# Mutating an antibody Fv against a cupin type-2 domain protein

The binder covers a patch of strands and loops on a cupin type-2 domain-containing protein from unclassified Candidatus Rokubacteria. This surface mixes nonpolar side chains, exposed backbone and charged groups.

Target sequence: MKGVDIKVMSTIELAPDMPGHQLRIRTITFEPGGKVGVHSHKDRPAFAYIREGMLTELRDGGYVKQYKPGDVLTESRDVTHSAENRGKSKLVIVGVDVIKKP

Starting Fv: VH: EVQLVESGGGLVQPGGSLRLSCAASGFTVSNKAMSWVRQAPGKGLEWVSLIQKGGNTIYADSVKGRFIISRDNSKNTLYLQMNSLRAEDTAVYYCARLKLPYYFDVWGQGTTVTVSS VL: DIQLTQSPSFLSASVGDRVTITCRASQGGTLDVAWYQQKPGKAPKLLIYGNDKLASGVPSRFSGSGSGTEFKLTISSLQPEDFATYYCQQFDLNGRSTFGQGTRLEIK

Every structure and every effect on binding described here comes from computation, not experiment. Numbering runs sequentially along each chain rather than by an antibody scheme. Binder residues are marked heavy or light, and unmarked residues belong to the target. Each mutant is made from and compared with the reference, the best design so far.

## Heavy A33S and light G29W

Heavy Ala33 rests against Gly61, and light Gly29 makes a backbone hydrogen bond to Arg86. Computed against the reference, the pair is strongly negative for binding. The mutant has no reliable placement on the target, so contacts cannot tell us which mutation is responsible.

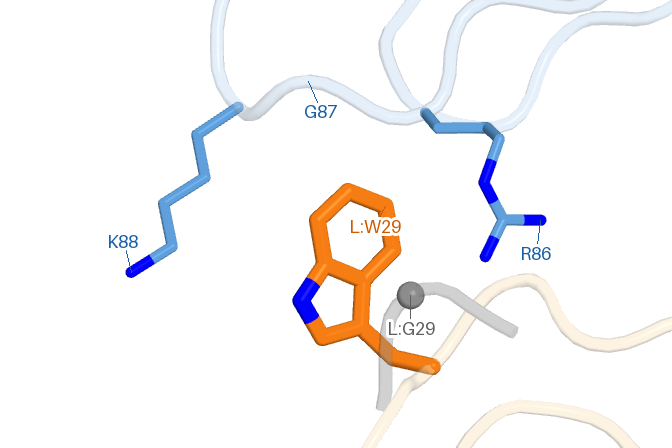
Light G29W, laid onto the earlier pose near Arg86, Gly87 and Lys88, with the old side chain gray, the new one orange and target residues blue. Each close-up shows one of several predicted models, with close polar atoms joined by dashes; the discussion ignores those that don't recur across predictions.

## Heavy G55E and light L31I

Heavy Gly55 grazes Tyr63, while light Leu31 packs against Leu58 and Arg86. The predicted effect on binding is neutral, so the reference stays. Heavy Glu55 finds no lasting partner, and light Ile31 keeps only Leu58. Hydrogen bonding to Tyr63 shifts from heavy Gly54 to heavy Lys53 and Asn56, so gains and losses may cancel.

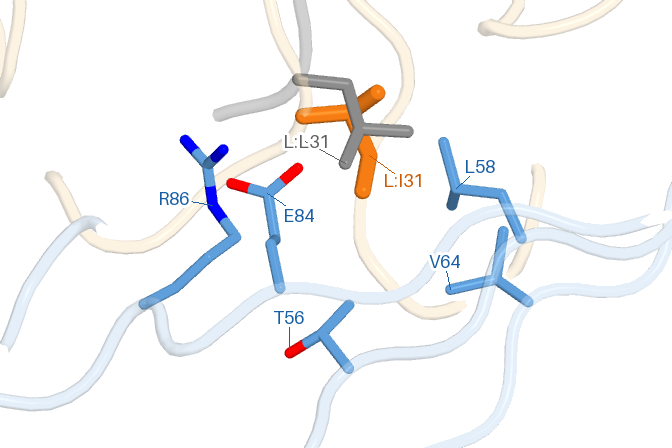
Light L31I with Leu58, Val64 and Arg86.

## Heavy Y102F and light G29Y

Heavy Tyr102 lies against Leu58, Gly62 and Val64 and hydrogen-bonds to the backbone of Arg59 and Tyr63. Light Gly29 offers Arg86 only its backbone. Predicted association is strongly favored over the reference, and both mutations carry forward.

Heavy Phe102 loses the hydrogen bonds but adds packing on Tyr63, and light Tyr29 lies against Arg86. Light Leu93 reaches Gln66, while heavy Lys32 loses its salt bridge to Asp60 and heavy Ala33 leaves Gly61. Phenylalanine plausibly suits the nonpolar patch, and aromatic rings pair well with arginine, but neither mutation can claim the gain alone.

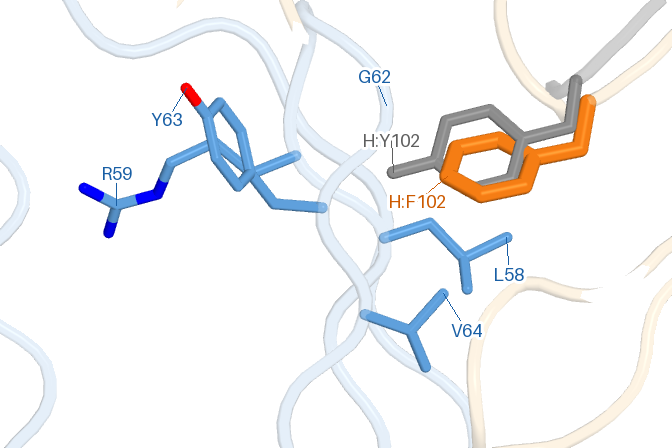
Heavy Y102F with Leu58, Gly62, Tyr63 and Val64.

## Light L31F and light L93I

In the new reference, light Leu31 touches Gly33, Glu84 and Arg86. Light Leu93 packs against Gln66 and Arg86, with a backbone hydrogen bond to Gln66. This mutant is predicted to bind about as well and is not kept. Light Phe31 adds Lys35, and light Ile93 reproduces the leucine's contacts. Both sites appear to tolerate these hydrophobic swaps.

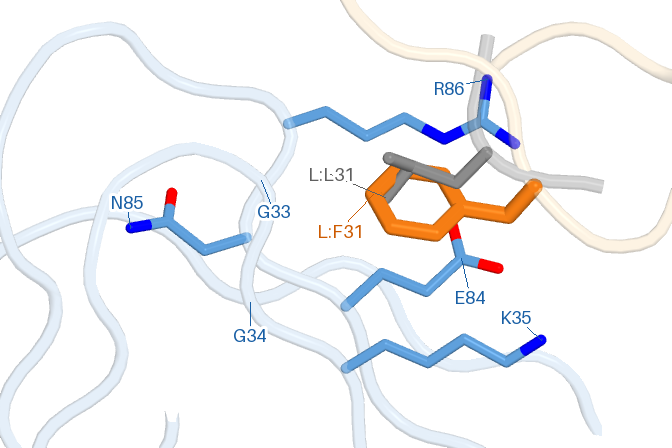
Light L31F with Gly33, Lys35, Glu84 and Arg86.

## Heavy P101N and light D92N

Heavy Pro101 sits on Val38, and light Asp92 only brushes Val64 and Arg86. The computed result is sharply negative for binding. Heavy Asn101 trades Val38 for Leu58 and a hydrogen bond to Ser82, light Asn92 stays marginal, and light Leu31 loses Arg86. Removing proline may loosen the loop, and removing a negative charge near Arg86 may also cost something.

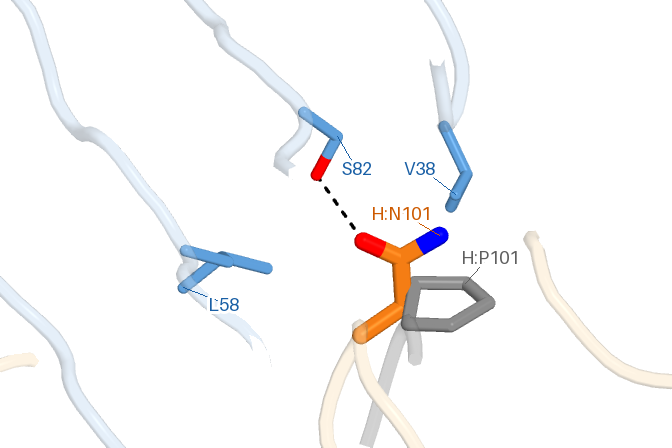
Heavy P101N with Val38, Leu58 and Ser82.

## Light L31R and light D32K

Light Leu31 packs on Gly33, Glu84 and Arg86. Light Asp32 forms a salt bridge with Lys35 but also lies near the like-charged Glu84. The modelled effect on binding is very unfavorable, and no dependable pose emerges. Positive charges placed near Lys35 and Arg86 probably meet more repulsion than Glu84 can offset.

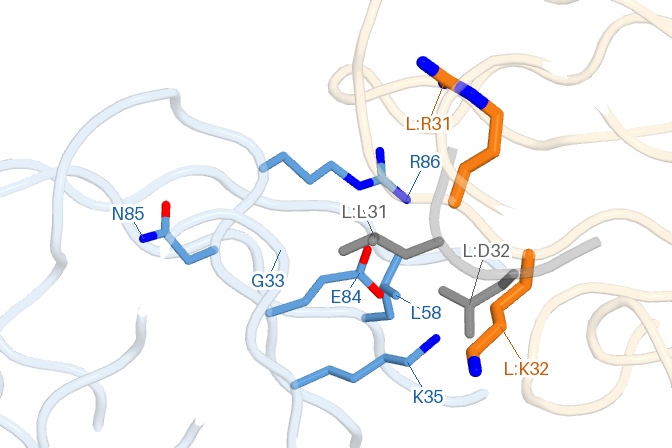
Light L31R and D32K with Lys35, Glu84 and Arg86.

## Heavy L98Y and light D92A

Both original residues are peripheral: heavy Leu98 skims Gly62, and light Asp92 skims Val64 and Arg86. Predicted association is strongly disfavored relative to the reference. Neither replacement holds a target contact, and light Leu31 again loses Arg86. These small changes hardly explain so large a drop, though the originals may support the shapes of their loops.

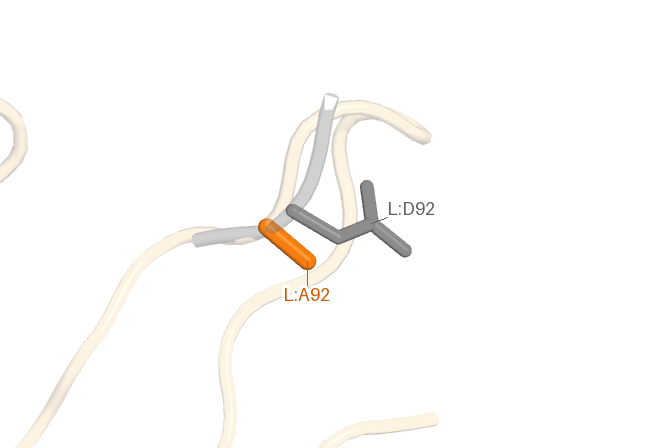
Light D92A, with no target residue close enough to draw.

## Heavy F102R and light F91Y

Heavy Phe102 covers Leu58, Gly62, Tyr63 and Val64, while light Phe91 contacts Leu58, Val64 and Arg86. The mutant is expected to bind worse. Heavy Arg102 keeps Val64 and hydrogen-bonds to the Gly62 backbone. Light Tyr91 gains hydrogen bonds to Glu84 and Arg86 but leaves Val64. Packing by heavy Pro101 on Val38 and light Leu31 on Arg86 also disappears. The new polar contacts apparently do not repay the lost nonpolar ones.

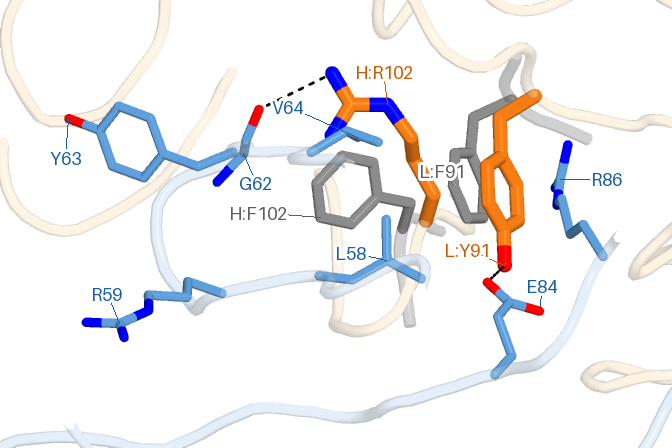
Heavy F102R and light F91Y with Leu58, Gly62, Val64, Glu84 and Arg86.

## Light L93I and light G95P

Light Leu93 contacts Gln66 and Arg86, and light Gly95 just reaches Val64. Computed against the reference, the pair is positive for binding, and both carry forward.

Light Ile93 now packs on Val64 and Gln66, and light Pro95 also settles on Val64. Elsewhere, light Tyr29 gains Lys88 and the light Gly50 backbone bonds to Lys35. Proline may stiffen the loop while adding nonpolar surface. The earlier neutral mutant containing L93I hints that proline matters, but does not isolate it.

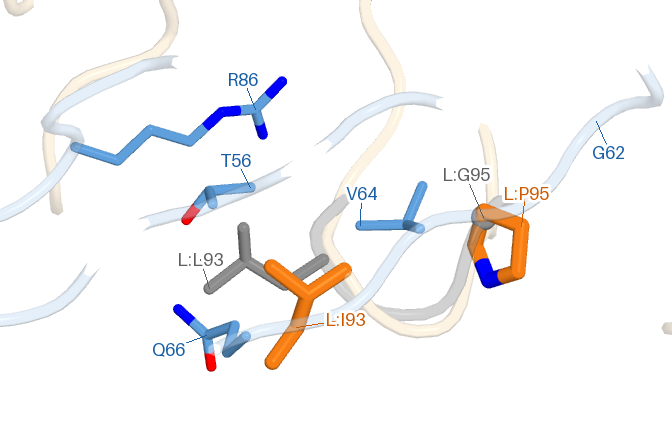
Light L93I and G95P with Val64, Gln66 and Arg86.

## Light L31Y and light D32V

Light Leu31 packs on Gly33, Glu84 and Arg86, with a backbone bond to Lys35. Light Asp32 now forms salt bridges with Lys35 and Arg86. The predicted effect on binding is unfavorable. Light Tyr31 makes no stable contact, and light Val32 merely rests on Glu84. Relieving the repulsion from Glu84 seems poor compensation for the lost salt bridges and packing.

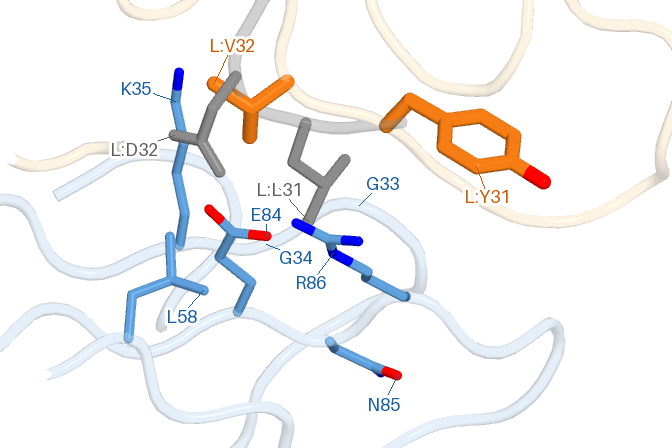
Light D32V and L31Y with Lys35, Glu84 and Arg86.

## Light Y29F and light I93V

Light Tyr29 spreads across Pro32, Gly33, Arg86, Gly87 and Lys88, and light Ile93 spans Val64 and Gln66. Modelled association is disfavored relative to the reference. Light Phe29 retains only Arg86, and light Val93 only Val64. Trimming a hydroxyl and a methyl group probably leaves these side chains short of their other partners.

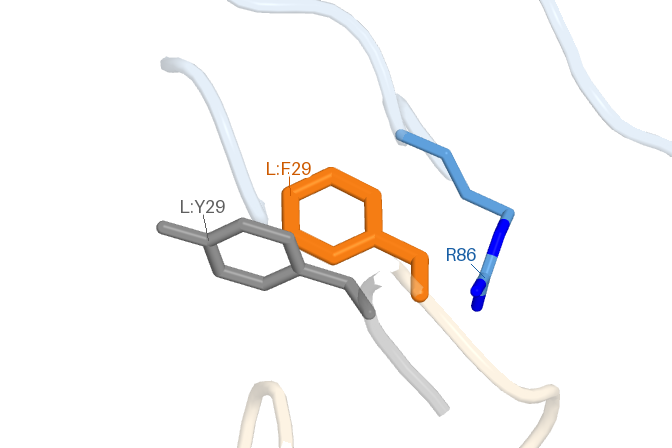
Light Y29F beside Arg86, with the old binder laid onto the new pose.

## Heavy L100I and light D92G

Heavy Leu100 nestles among Val38, Leu58, Arg59, Asp60, Thr80 and His81, while light Asp92 remains at the fringe of Val64 and Arg86. This mutant is predicted to bind worse. Heavy Ile100 misses Thr80, heavy Pro101 slips off Val38, and light Gly92 only grazes Val64. Isoleucine branches closer to the backbone and may fit less well, although losing the aspartate could matter too.

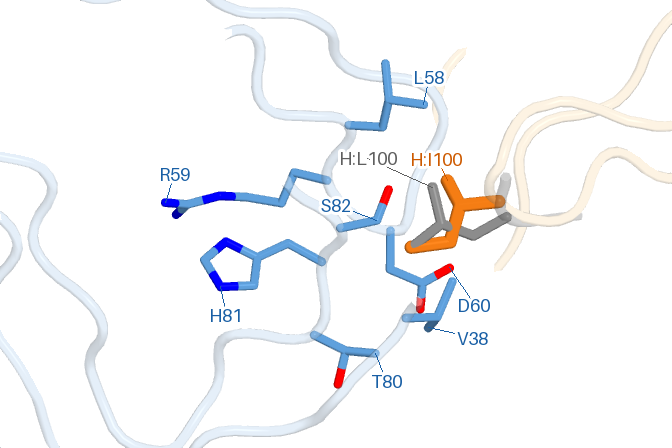
Heavy L100I with Val38, Leu58, Thr80 and His81.

## Heavy A33Q and light Y29N

Heavy Ala33 lightly touches Gly61 and Gly62, and light Tyr29 lies over Pro32, Gly33 and Arg86 to Lys88. The computed result is strongly negative for binding, with no trustworthy pose. Asparagine probably cannot replace the ring's broad contact, and glutamine may crowd the target's glycines.

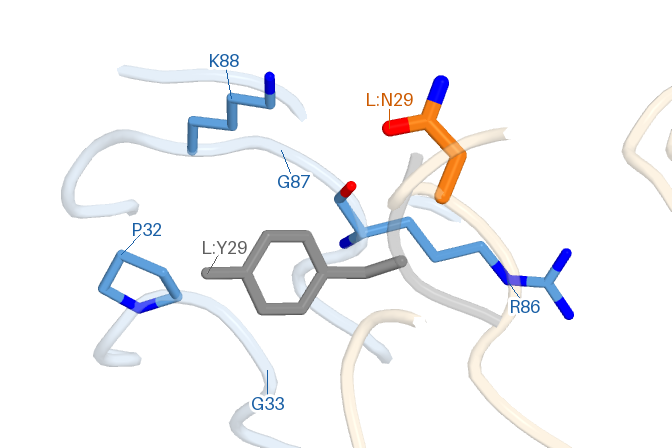
Light Y29N, laid onto the earlier pose near Pro32, Gly33, Arg86 and Lys88.

## Heavy G54A and light N51D

Heavy Gly54 makes a backbone hydrogen bond to Tyr63, and light Asn51 hardly reaches Lys35. The predicted effect on binding is favorable, and this mutant becomes the reference. Heavy Ala54 keeps the bond and adds packing on Tyr63, while light Asp51 forms a salt bridge with Lys35. Each adds a contact with little change in size, so either or both could explain the gain.

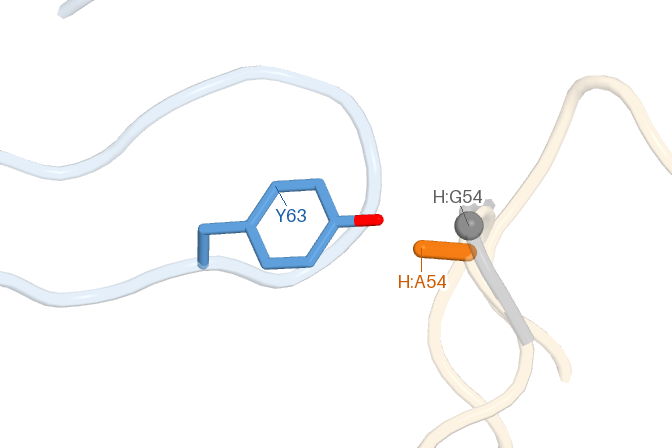
Heavy G54A beside Tyr63.

## Heavy L100I and light D32L

Heavy Leu100 contacts Val38, Leu58, Arg59, Thr80 and His81, and light Asp32 pairs with Lys35 and Arg86. Predicted association is heavily disfavored relative to the reference. Heavy Ile100 again misses Thr80, and heavy Pro101 again loses Val38. Light Leu32 rests on Glu84 without salt bridges, and nearby light Tyr29 loses Lys88. Poorer heavy-chain packing and lost charge pairing probably compound each other.

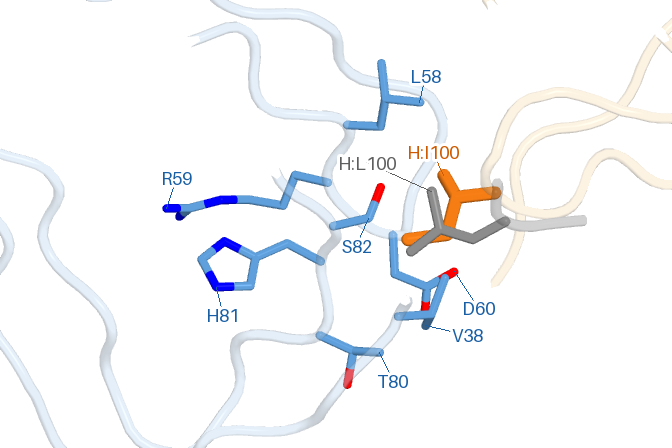
Heavy L100I with Val38, Leu58, Asp60 and Thr80.

## Light L31A and light D32T

Light Leu31 packs on Gly33, Glu84 and Arg86, beside the salt bridges from light Asp32 to Lys35 and Arg86. The mutant is expected to bind worse. Light Ala31 makes only a backbone bond to Lys35, and light Gly50 loses its own. Light Thr32 hydrogen-bonds to Glu84, which seems too little to replace the packing and charge pairing.

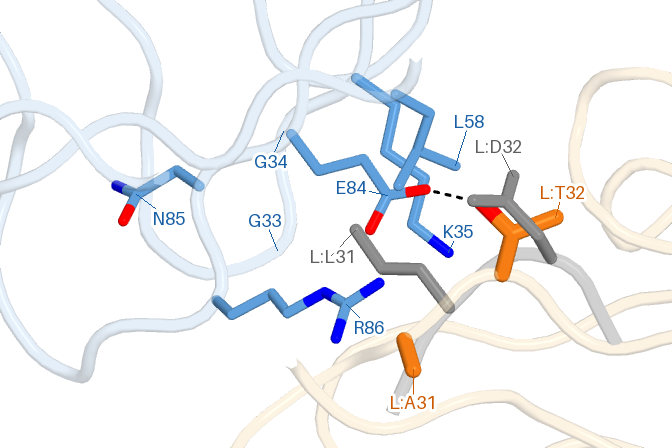
Light L31A and D32T with Gly33, Lys35, Glu84 and Arg86.

## The final design

The best design carries heavy G54A and Y102F with light G29Y, N51D, L93I and G95P. It is predicted to bind far better than the starting Fv, with a confidently modelled interface.

Final Fv: VH: EVQLVESGGGLVQPGGSLRLSCAASGFTVSNKAMSWVRQAPGKGLEWVSLIQKAGNTIYADSVKGRFIISRDNSKNTLYLQMNSLRAEDTAVYYCARLKLPFYFDVWGQGTTVTVSS VL: DIQLTQSPSFLSASVGDRVTITCRASQGYTLDVAWYQQKPGKAPKLLIYGDDKLASGVPSRFSGSGSGTEFKLTISSLQPEDFATYYCQQFDINPRSTFGQGTRLEIK

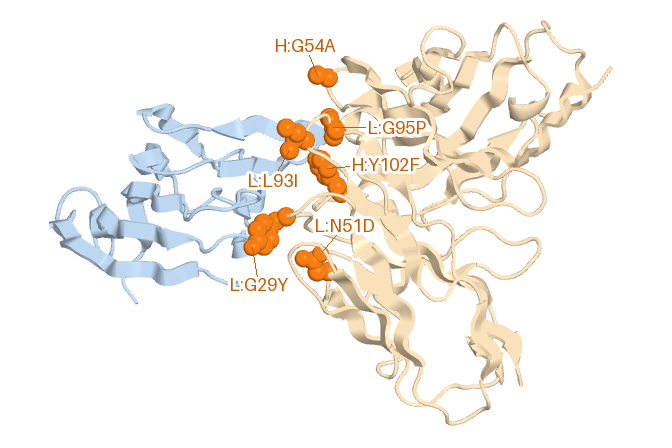
The final complex, with the target pale blue, the binder pale orange and the side chains that differ from the start as orange spheres.

## What this target wants

Because the mutations came in pairs, preferences at single positions are inferences. The predictions favor nonpolar cover from Val38 through Leu58 to Val64, supplied by heavy Leu100, Pro101 and Phe102 with light Ile93 and Pro95. Around Gly61 to Tyr63, they favor small side chains such as heavy Ala33 and Ala54, alongside hydrogen bonds from heavy Gln52 and the Lys53 backbone.

Near Lys35 and Arg86, they favor aspartates at light 32 and 51, tyrosine at light 29, and leucine or a similar hydrophobe at light 31.

They argue against positive charge at light 31 and 32, isoleucine at heavy 100, and trading nonpolar packing for hydrogen bonds. Light Asp92 is also worth keeping despite its slight contact, since every mutant replacing it is predicted to bind worse.